# Fitting a minibinder to a proteic killer suppression protein

The starting design is a 63-residue minibinder that lays two helices against a largely helical face of its target, a proteic killer suppression protein from Pseudonocardiaceae.

Target sequence: MMEVSFASGQMARTCRSPAQMRRRWGRERAKKVQLRLDQMMAASTLAELMTLPQARCHQLGADRDEQFSLDLDGPYRLLVAVDDDPMLRRDDGGIDLERVTRLLVLEIDDTH

Starting design: EPQFFGAGNRPLEPKEVAELLIGNFLEFLKDGNVSEEDIEAYLEAVKLILKHVVKDEKRKAKQ

The binder's first helix runs past target M1, M41, A42, D38 and K31, while its second covers target L35, Q39, A42 and E48. Binder D31, in the connecting loop, forms salt bridges with target R27 and K31. In the binder's N-terminal loop, F4 and F5 rest against target M41.

Every structure and binding verdict here comes from computation rather than measurement. Each design makes one swap in the binder and is compared with the parent sequence, meaning the best so far.

## The N-terminal loop

Q: Binder P2 has no steady partner on the target. After P2R, how well does this binder bind?

A: Better than before, the prediction says. The new arginine forms a salt bridge with target D83, which probably gives this end of the loop an anchor. P2R joins the parent sequence.

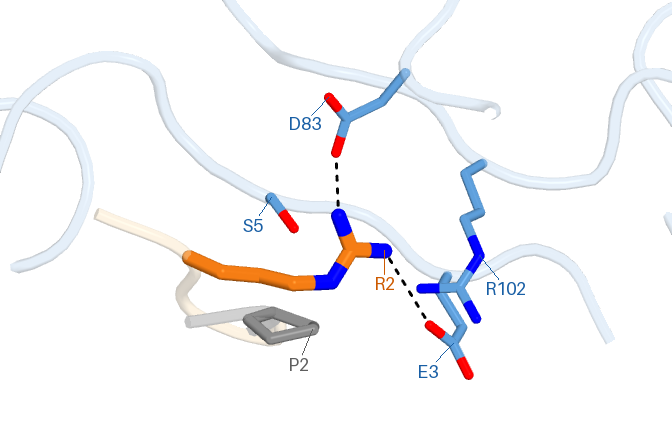
P2R near target E3, S5, D83 and R102, with the old binder laid onto the new pose, the old side chain gray, the new one orange and target residues blue. Throughout, dashed lines are the polar contacts of just the one model drawn; a bond that most other predictions lack is treated as absent in the text.

Q: Binder F4 now lies against target E3, and its backbone hydrogen-bonds to target R16. Does binding survive F4Y intact?

A: Yes, predicted binding is about the same. Tyrosine keeps both contacts and adds a hydrogen bond to target E3, perhaps worth little where water competes for the same groups. The parent sequence keeps F4.

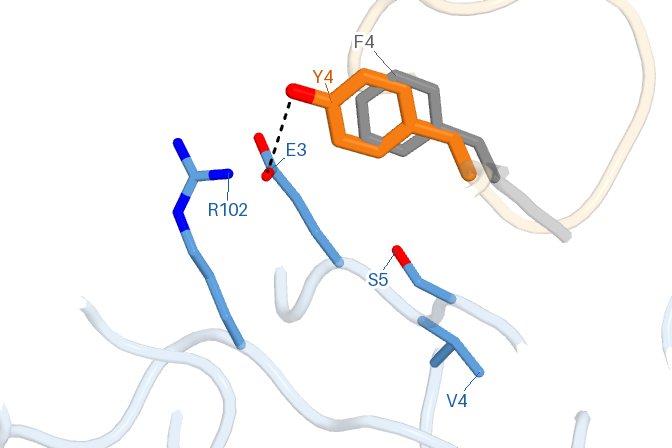
F4Y beside target E3, V4, S5 and R102.

Q: Binder P11, further along the loop, also touches target E3. Does P11K make the association less stable?

A: No, modelled stability is about the same. Lysine still touches target E3, but the opposite charges form no salt bridge, which may explain the lack of gain. P11 stays.

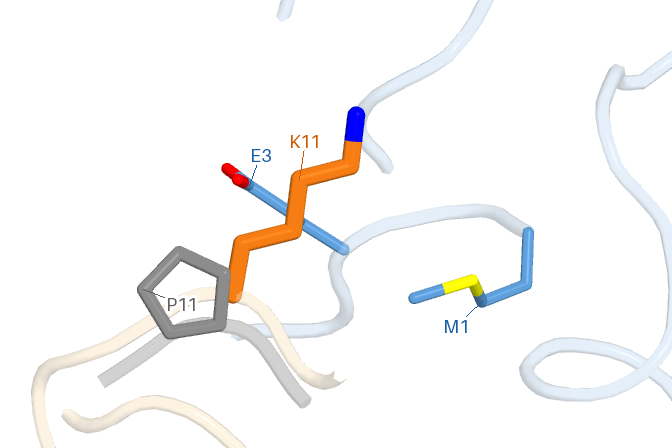
P11K with target M1 and E3.

Q: If we introduced F4E, replacing the ring that leans on target E3, should we expect the binder to improve?

A: No, expect no meaningful change. The glutamate sits near the like charge of target E3, while the backbone hydrogen bond to target R16 persists. With phenylalanine, tyrosine and glutamate faring alike, the backbone may matter more here than the side chain. F4 remains.

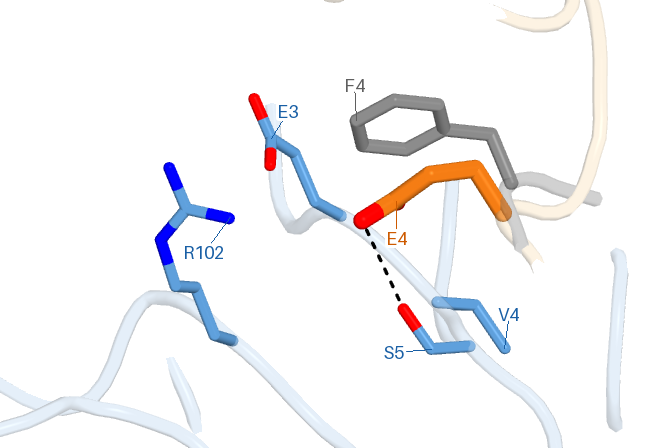
F4E near target E3, V4, S5 and R102.

## The helical face and connecting loop

Q: Binder L21, in the first helix, sits against target D38 and A42. What is the call on L21I: keep, cut, or indifferent?

A: Keep; predicted binding improves. Isoleucine touches the same target residues. Further away, binder H52 trades its hydrogen bond to target E48 for bonds to target S44 and the M1 backbone, and binder L48 leaves target A43. Branching closer to the backbone may let the helices settle differently. L21I is carried forward.

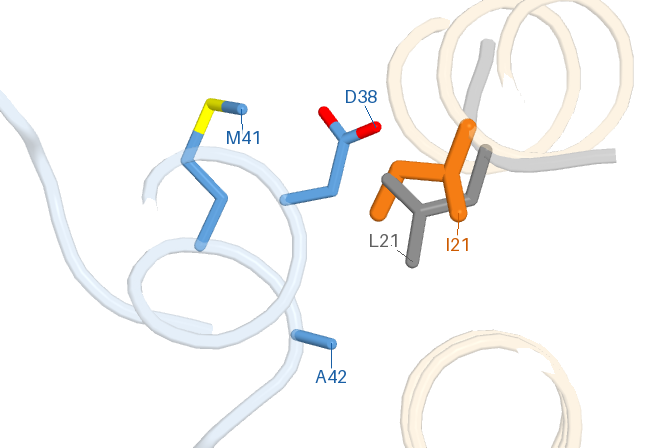
L21I against target D38, M41 and A42.

Q: Binder I21 now spans target D38 and A42. After I21V, how well does the binder bind?

A: Probably about as well as before, by the prediction. Valine reaches only target D38, while binder N24 and L48 lose their packing against target D38 and E48, respectively. Valine shares isoleucine's branching, which may count for more than reach. I21 stays.

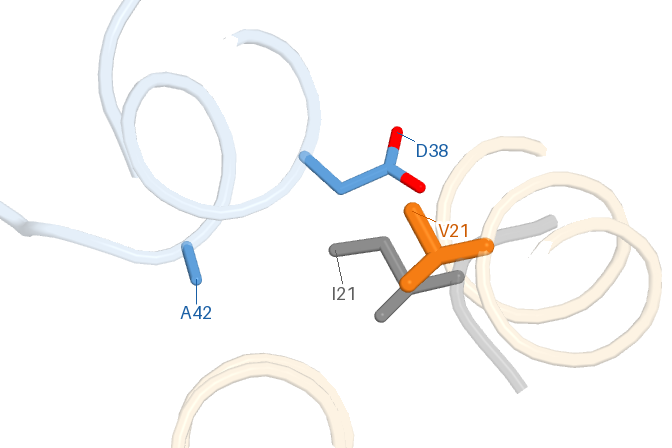
I21V with target D38 and A42.

Q: In the connecting loop, binder D31 forms a salt bridge with target K31 but lies near the negative charge of target E28. Does binding survive D31E intact?

A: Yes, it is predicted to hold level. The longer glutamate still touches target K31 and moves its salt bridge to target R22, apparently an even trade. The parent sequence retains D31.

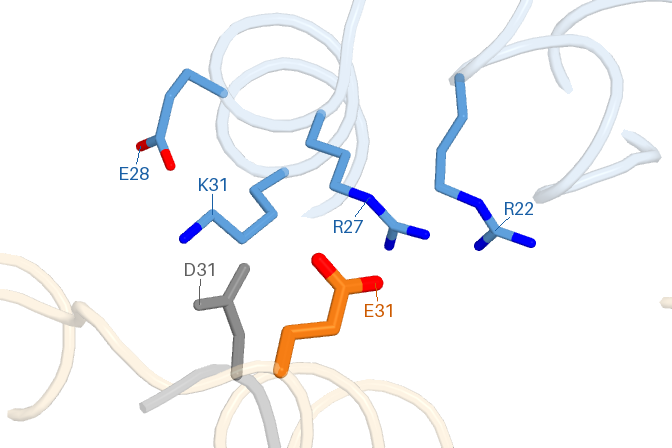
D31E among target R22, R27, E28 and K31.

Q: Binder Y42, in the second helix, covers target L35 and D38 and hydrogen-bonds to the latter. Does Y42H make the association less stable?

A: No, computed stability is about the same. Histidine only grazes target L35, and binder N24 and D31 lose contacts with target D38 and K31. Meanwhile, binder F25 meets target L35 and binder F28 meets target P18 and R22, which may compensate. Y42 stays.

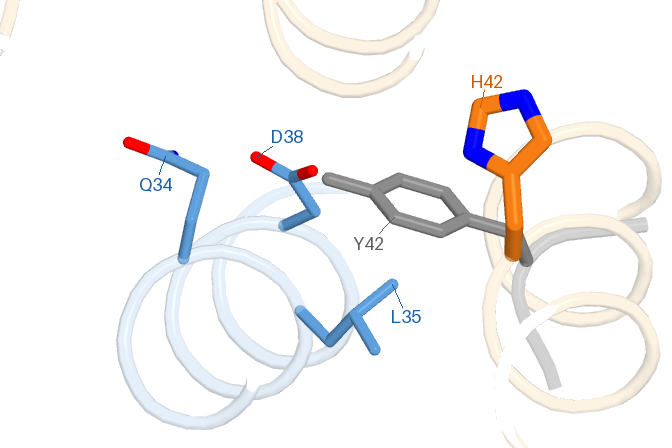
Y42H beside target Q34, L35 and D38.

Q: If we introduced I21W, where isoleucine meets target D38 and A42, should we expect the binder to improve?

A: No, expect a large decline. Tryptophan finds no steady target contact. Binder N24 loses its packing against target D38, binder D38 leaves target L35, and binder H52 loses its bond to the target M1 backbone. The ring is probably too bulky for a site that accepts isoleucine or valine. The swap is dropped.

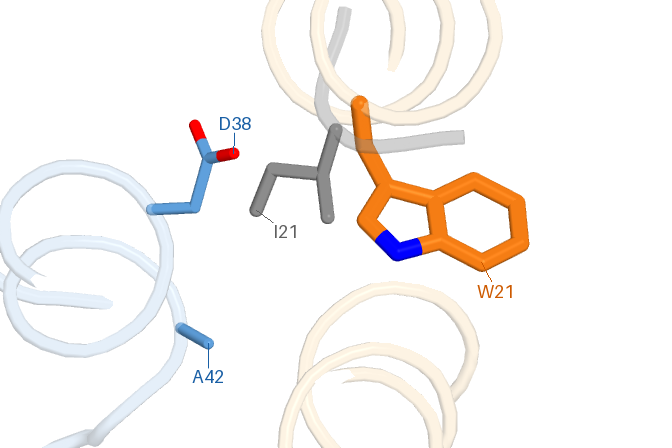
I21W with target D38 and A42.

## Around the target's N-terminal strand

Q: In the current parent sequence, binder F4 only brushes target V4 and R16. What is the call on F4Y in this setting: keep, cut, or indifferent?

A: Indifferent; predicted binding is flat. Tyrosine skims target E3, V4, S5, R16 and R102, and binder F5 gains contact with target V4. The tyrosine's contacts seem too light to matter, so F4 remains.

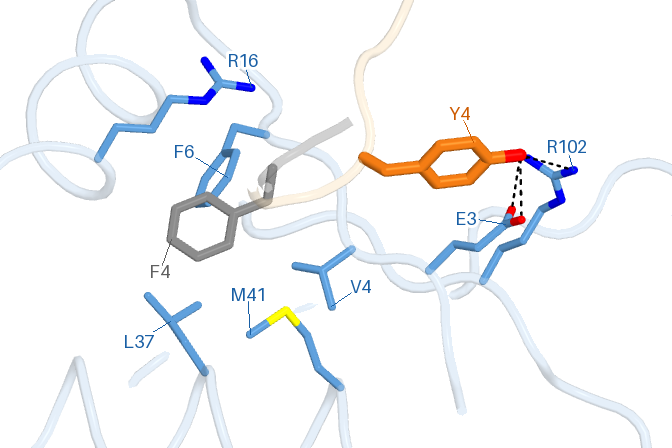
F4Y among target E3, V4, F6, R16, L37, M41 and R102.

Q: Binder E1, at the tip of the chain, makes glancing contact with target F6 and S8. After E1D, how well does the binder bind?

A: About as well as before, in the model. Aspartate grazes target F6 and G9, and binder I49 loses contact with target A42. Shortening a loosely held side chain while keeping its charge probably changes little. E1 stays.

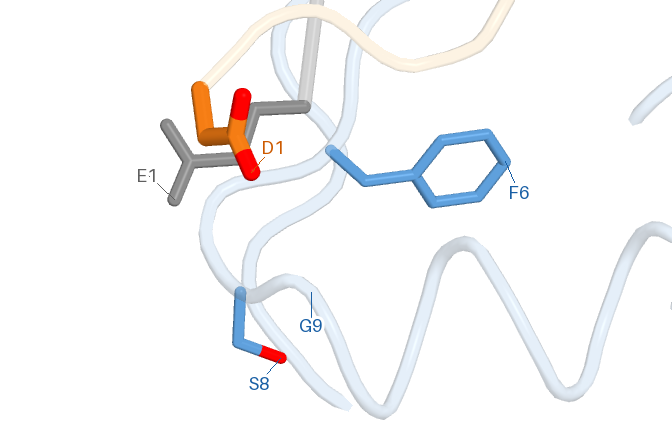
E1D near target F6, S8 and G9.

## The patch around target M1, M41 and A42

Q: Binder V17, in the first helix, touches target M1 and M41. Does binding survive V17A intact?

A: Yes, and it is predicted to improve. Alanine keeps both methionine contacts, while binder F5 gains target V4 and D38, and binder L12 reaches target M41. The smaller side chain may let its neighbours draw closer, and alanine also suits a helix better than valine does. V17A enters the parent sequence.

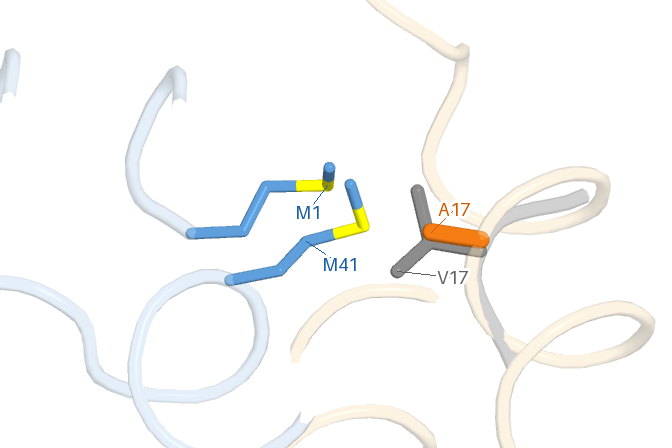
V17A against target M1 and M41.

Q: Binder L48, in the second helix, rests against target A42 and E48. Does L48I make the association less stable?

A: Yes, the modelled association becomes less stable. Isoleucine keeps target A42 but loses target E48, although binder I21 gains contact with target A42. Leucine branches further from the backbone, which probably helps it span this surface. L48 is retained.

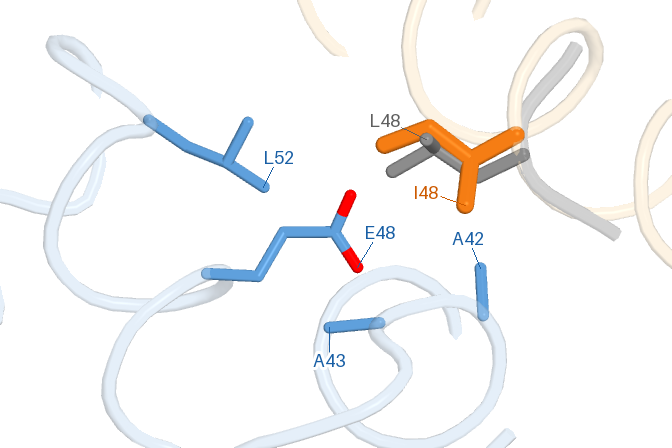
L48I with target A42, A43, E48 and L52.

Q: Binder F5 pairs its loop backbone with target V4 and nestles among target V4, F6, L37, D38 and M41. If we introduced F5V, should we expect an improvement?

A: No, expect much the same binding. Valine keeps the backbone hydrogen bond and touches target V4, F6 and M41. Target M41 loses binder L12 and A17 but gains binder I21, while binder R2 and F4 pick up target L104 and S5. The preserved pairing and redistributed contacts may offset the missing ring. F5 stays.

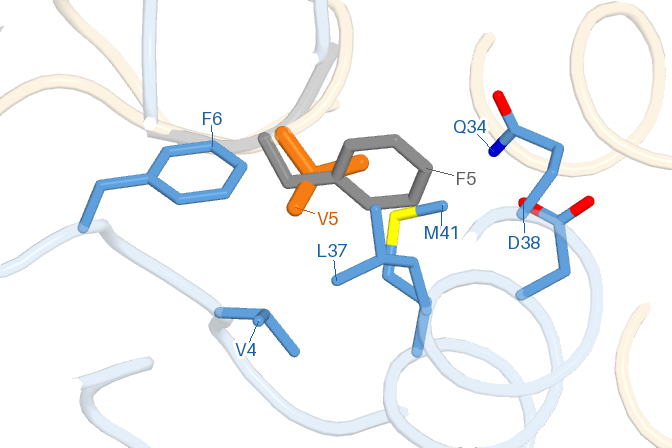
F5V among target V4, F6, Q34, L37, D38 and M41.

Q: With A17 in the binder, I21 touches only target D38. What is the call on I21V now: keep, cut, or indifferent?

A: Indifferent; computed binding is flat. Valine holds target D38, though binder L48 leaves target E48 and binder H52 loses its bond to target S44. Either compact, branched residue seems to fit, and I21 remains. L48I also gives up the target E48 contact, so that loss alone may not explain its decline.

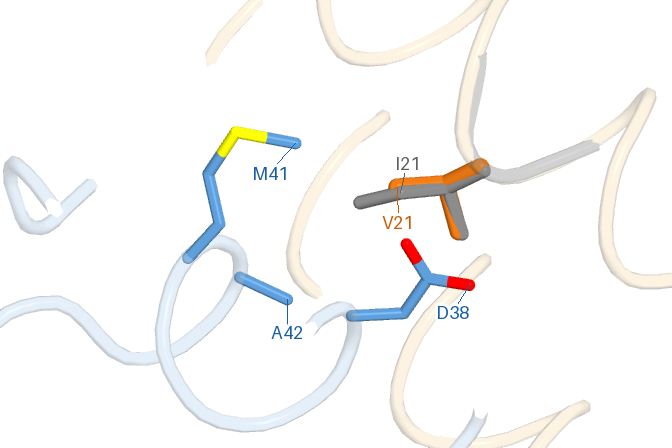
I21V beside target D38, M41 and A42.

Q: Binder H52, in the second helix, touches target M1 and S44, hydrogen-bonding to S44 and the backbones of target M1 and A42. After H52Y, how well does the binder bind?

A: It is expected to bind about as well as before. Tyrosine lies against target M1 without those hydrogen bonds. Binder I21 gains target A42 and binder G32 makes a backbone hydrogen bond to target K31, possibly balancing the loss. H52 stays.

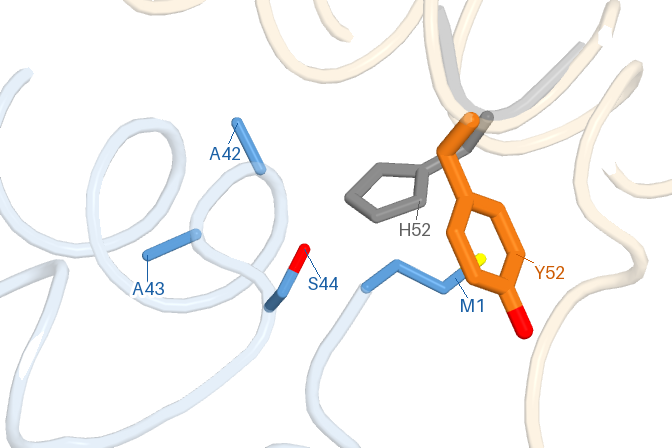
H52Y with target M1, A42, A43 and S44.

Q: Binder P14, early in the first helix, leans on target M1. Does binding survive P14L intact?

A: Yes, predicted binding is essentially unchanged. Leucine also touches target M1, suggesting that either nonpolar residue serves. Binder F4 gains target S5, and binder I21 gains target M41 and A42. Binder R2 moves clear of the like charge of target R102, while binder H52 loses its bond to the target M1 backbone. P14 remains.

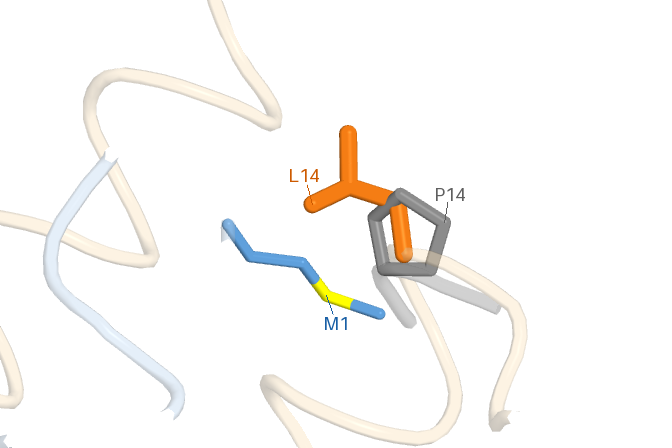
P14L next to target M1.

Q: Binder H52 still hydrogen-bonds to target M1, A42 and S44 in the parent sequence. Does H52T make the association less stable?

A: No, predicted stability is about the same. Threonine makes only faint contact with target M1 and S44, while binder I21 gains target M41 and A42. Together with H52Y, this suggests that the histidine's hydrogen bonds are dispensable. The parent sequence is unchanged.

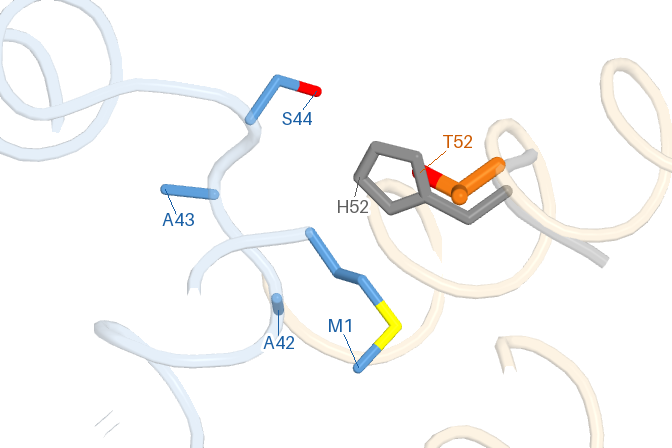
H52T near target M1, A42, A43 and S44.

## The whole interface

The best design is P2R/V17A/L21I, which is predicted to bind far better than the start.

Final sequence: ERQFFGAGNRPLEPKEAAELIIGNFLEFLKDGNVSEEDIEAYLEAVKLILKHVVKDEKRKAKQ

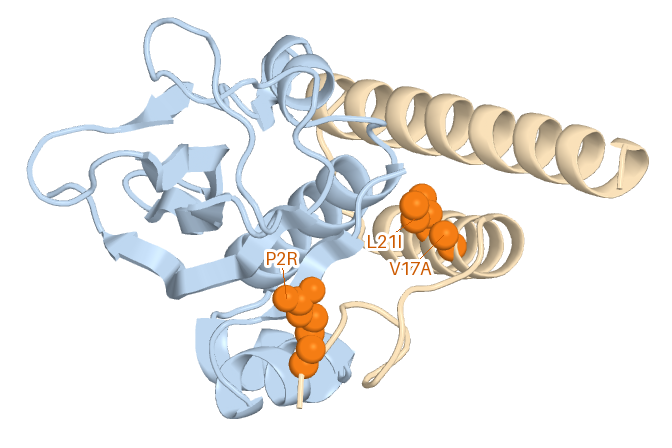
The final complex, with the target pale blue, the binder pale orange and the side chains of P2R/V17A/L21I as orange spheres.

On this target's helical face, the predictions favor careful control of size and shape. Binder position 17 does better with alanine than valine against target M1 and M41. Position 21, facing target D38, prefers isoleucine to leucine, with valine doing about as well as isoleucine. Position 48 reverses that preference, favoring leucine against target A42 and E48.

In the binder's N-terminal loop, the predictions favor arginine at position 2, within reach of target D83. Binder Q3 and F5 pair their backbones with target F6 and V4, and either phenylalanine or valine serves at position 5.

The modelled interface also rests on binder N24 and Y42 hydrogen-bonding to target D38, and on acidic binder D31 and D38 facing target R27, K31 and K32. Binder N24 and D38 are never varied, so their importance is inferred from contacts alone. Binder positions 1, 4, 11, 14, 31, 42 and 52 tolerate the alternatives tried. The swaps the predictions advise against are isoleucine at position 48 and, above all, a side chain as bulky as tryptophan at position 21.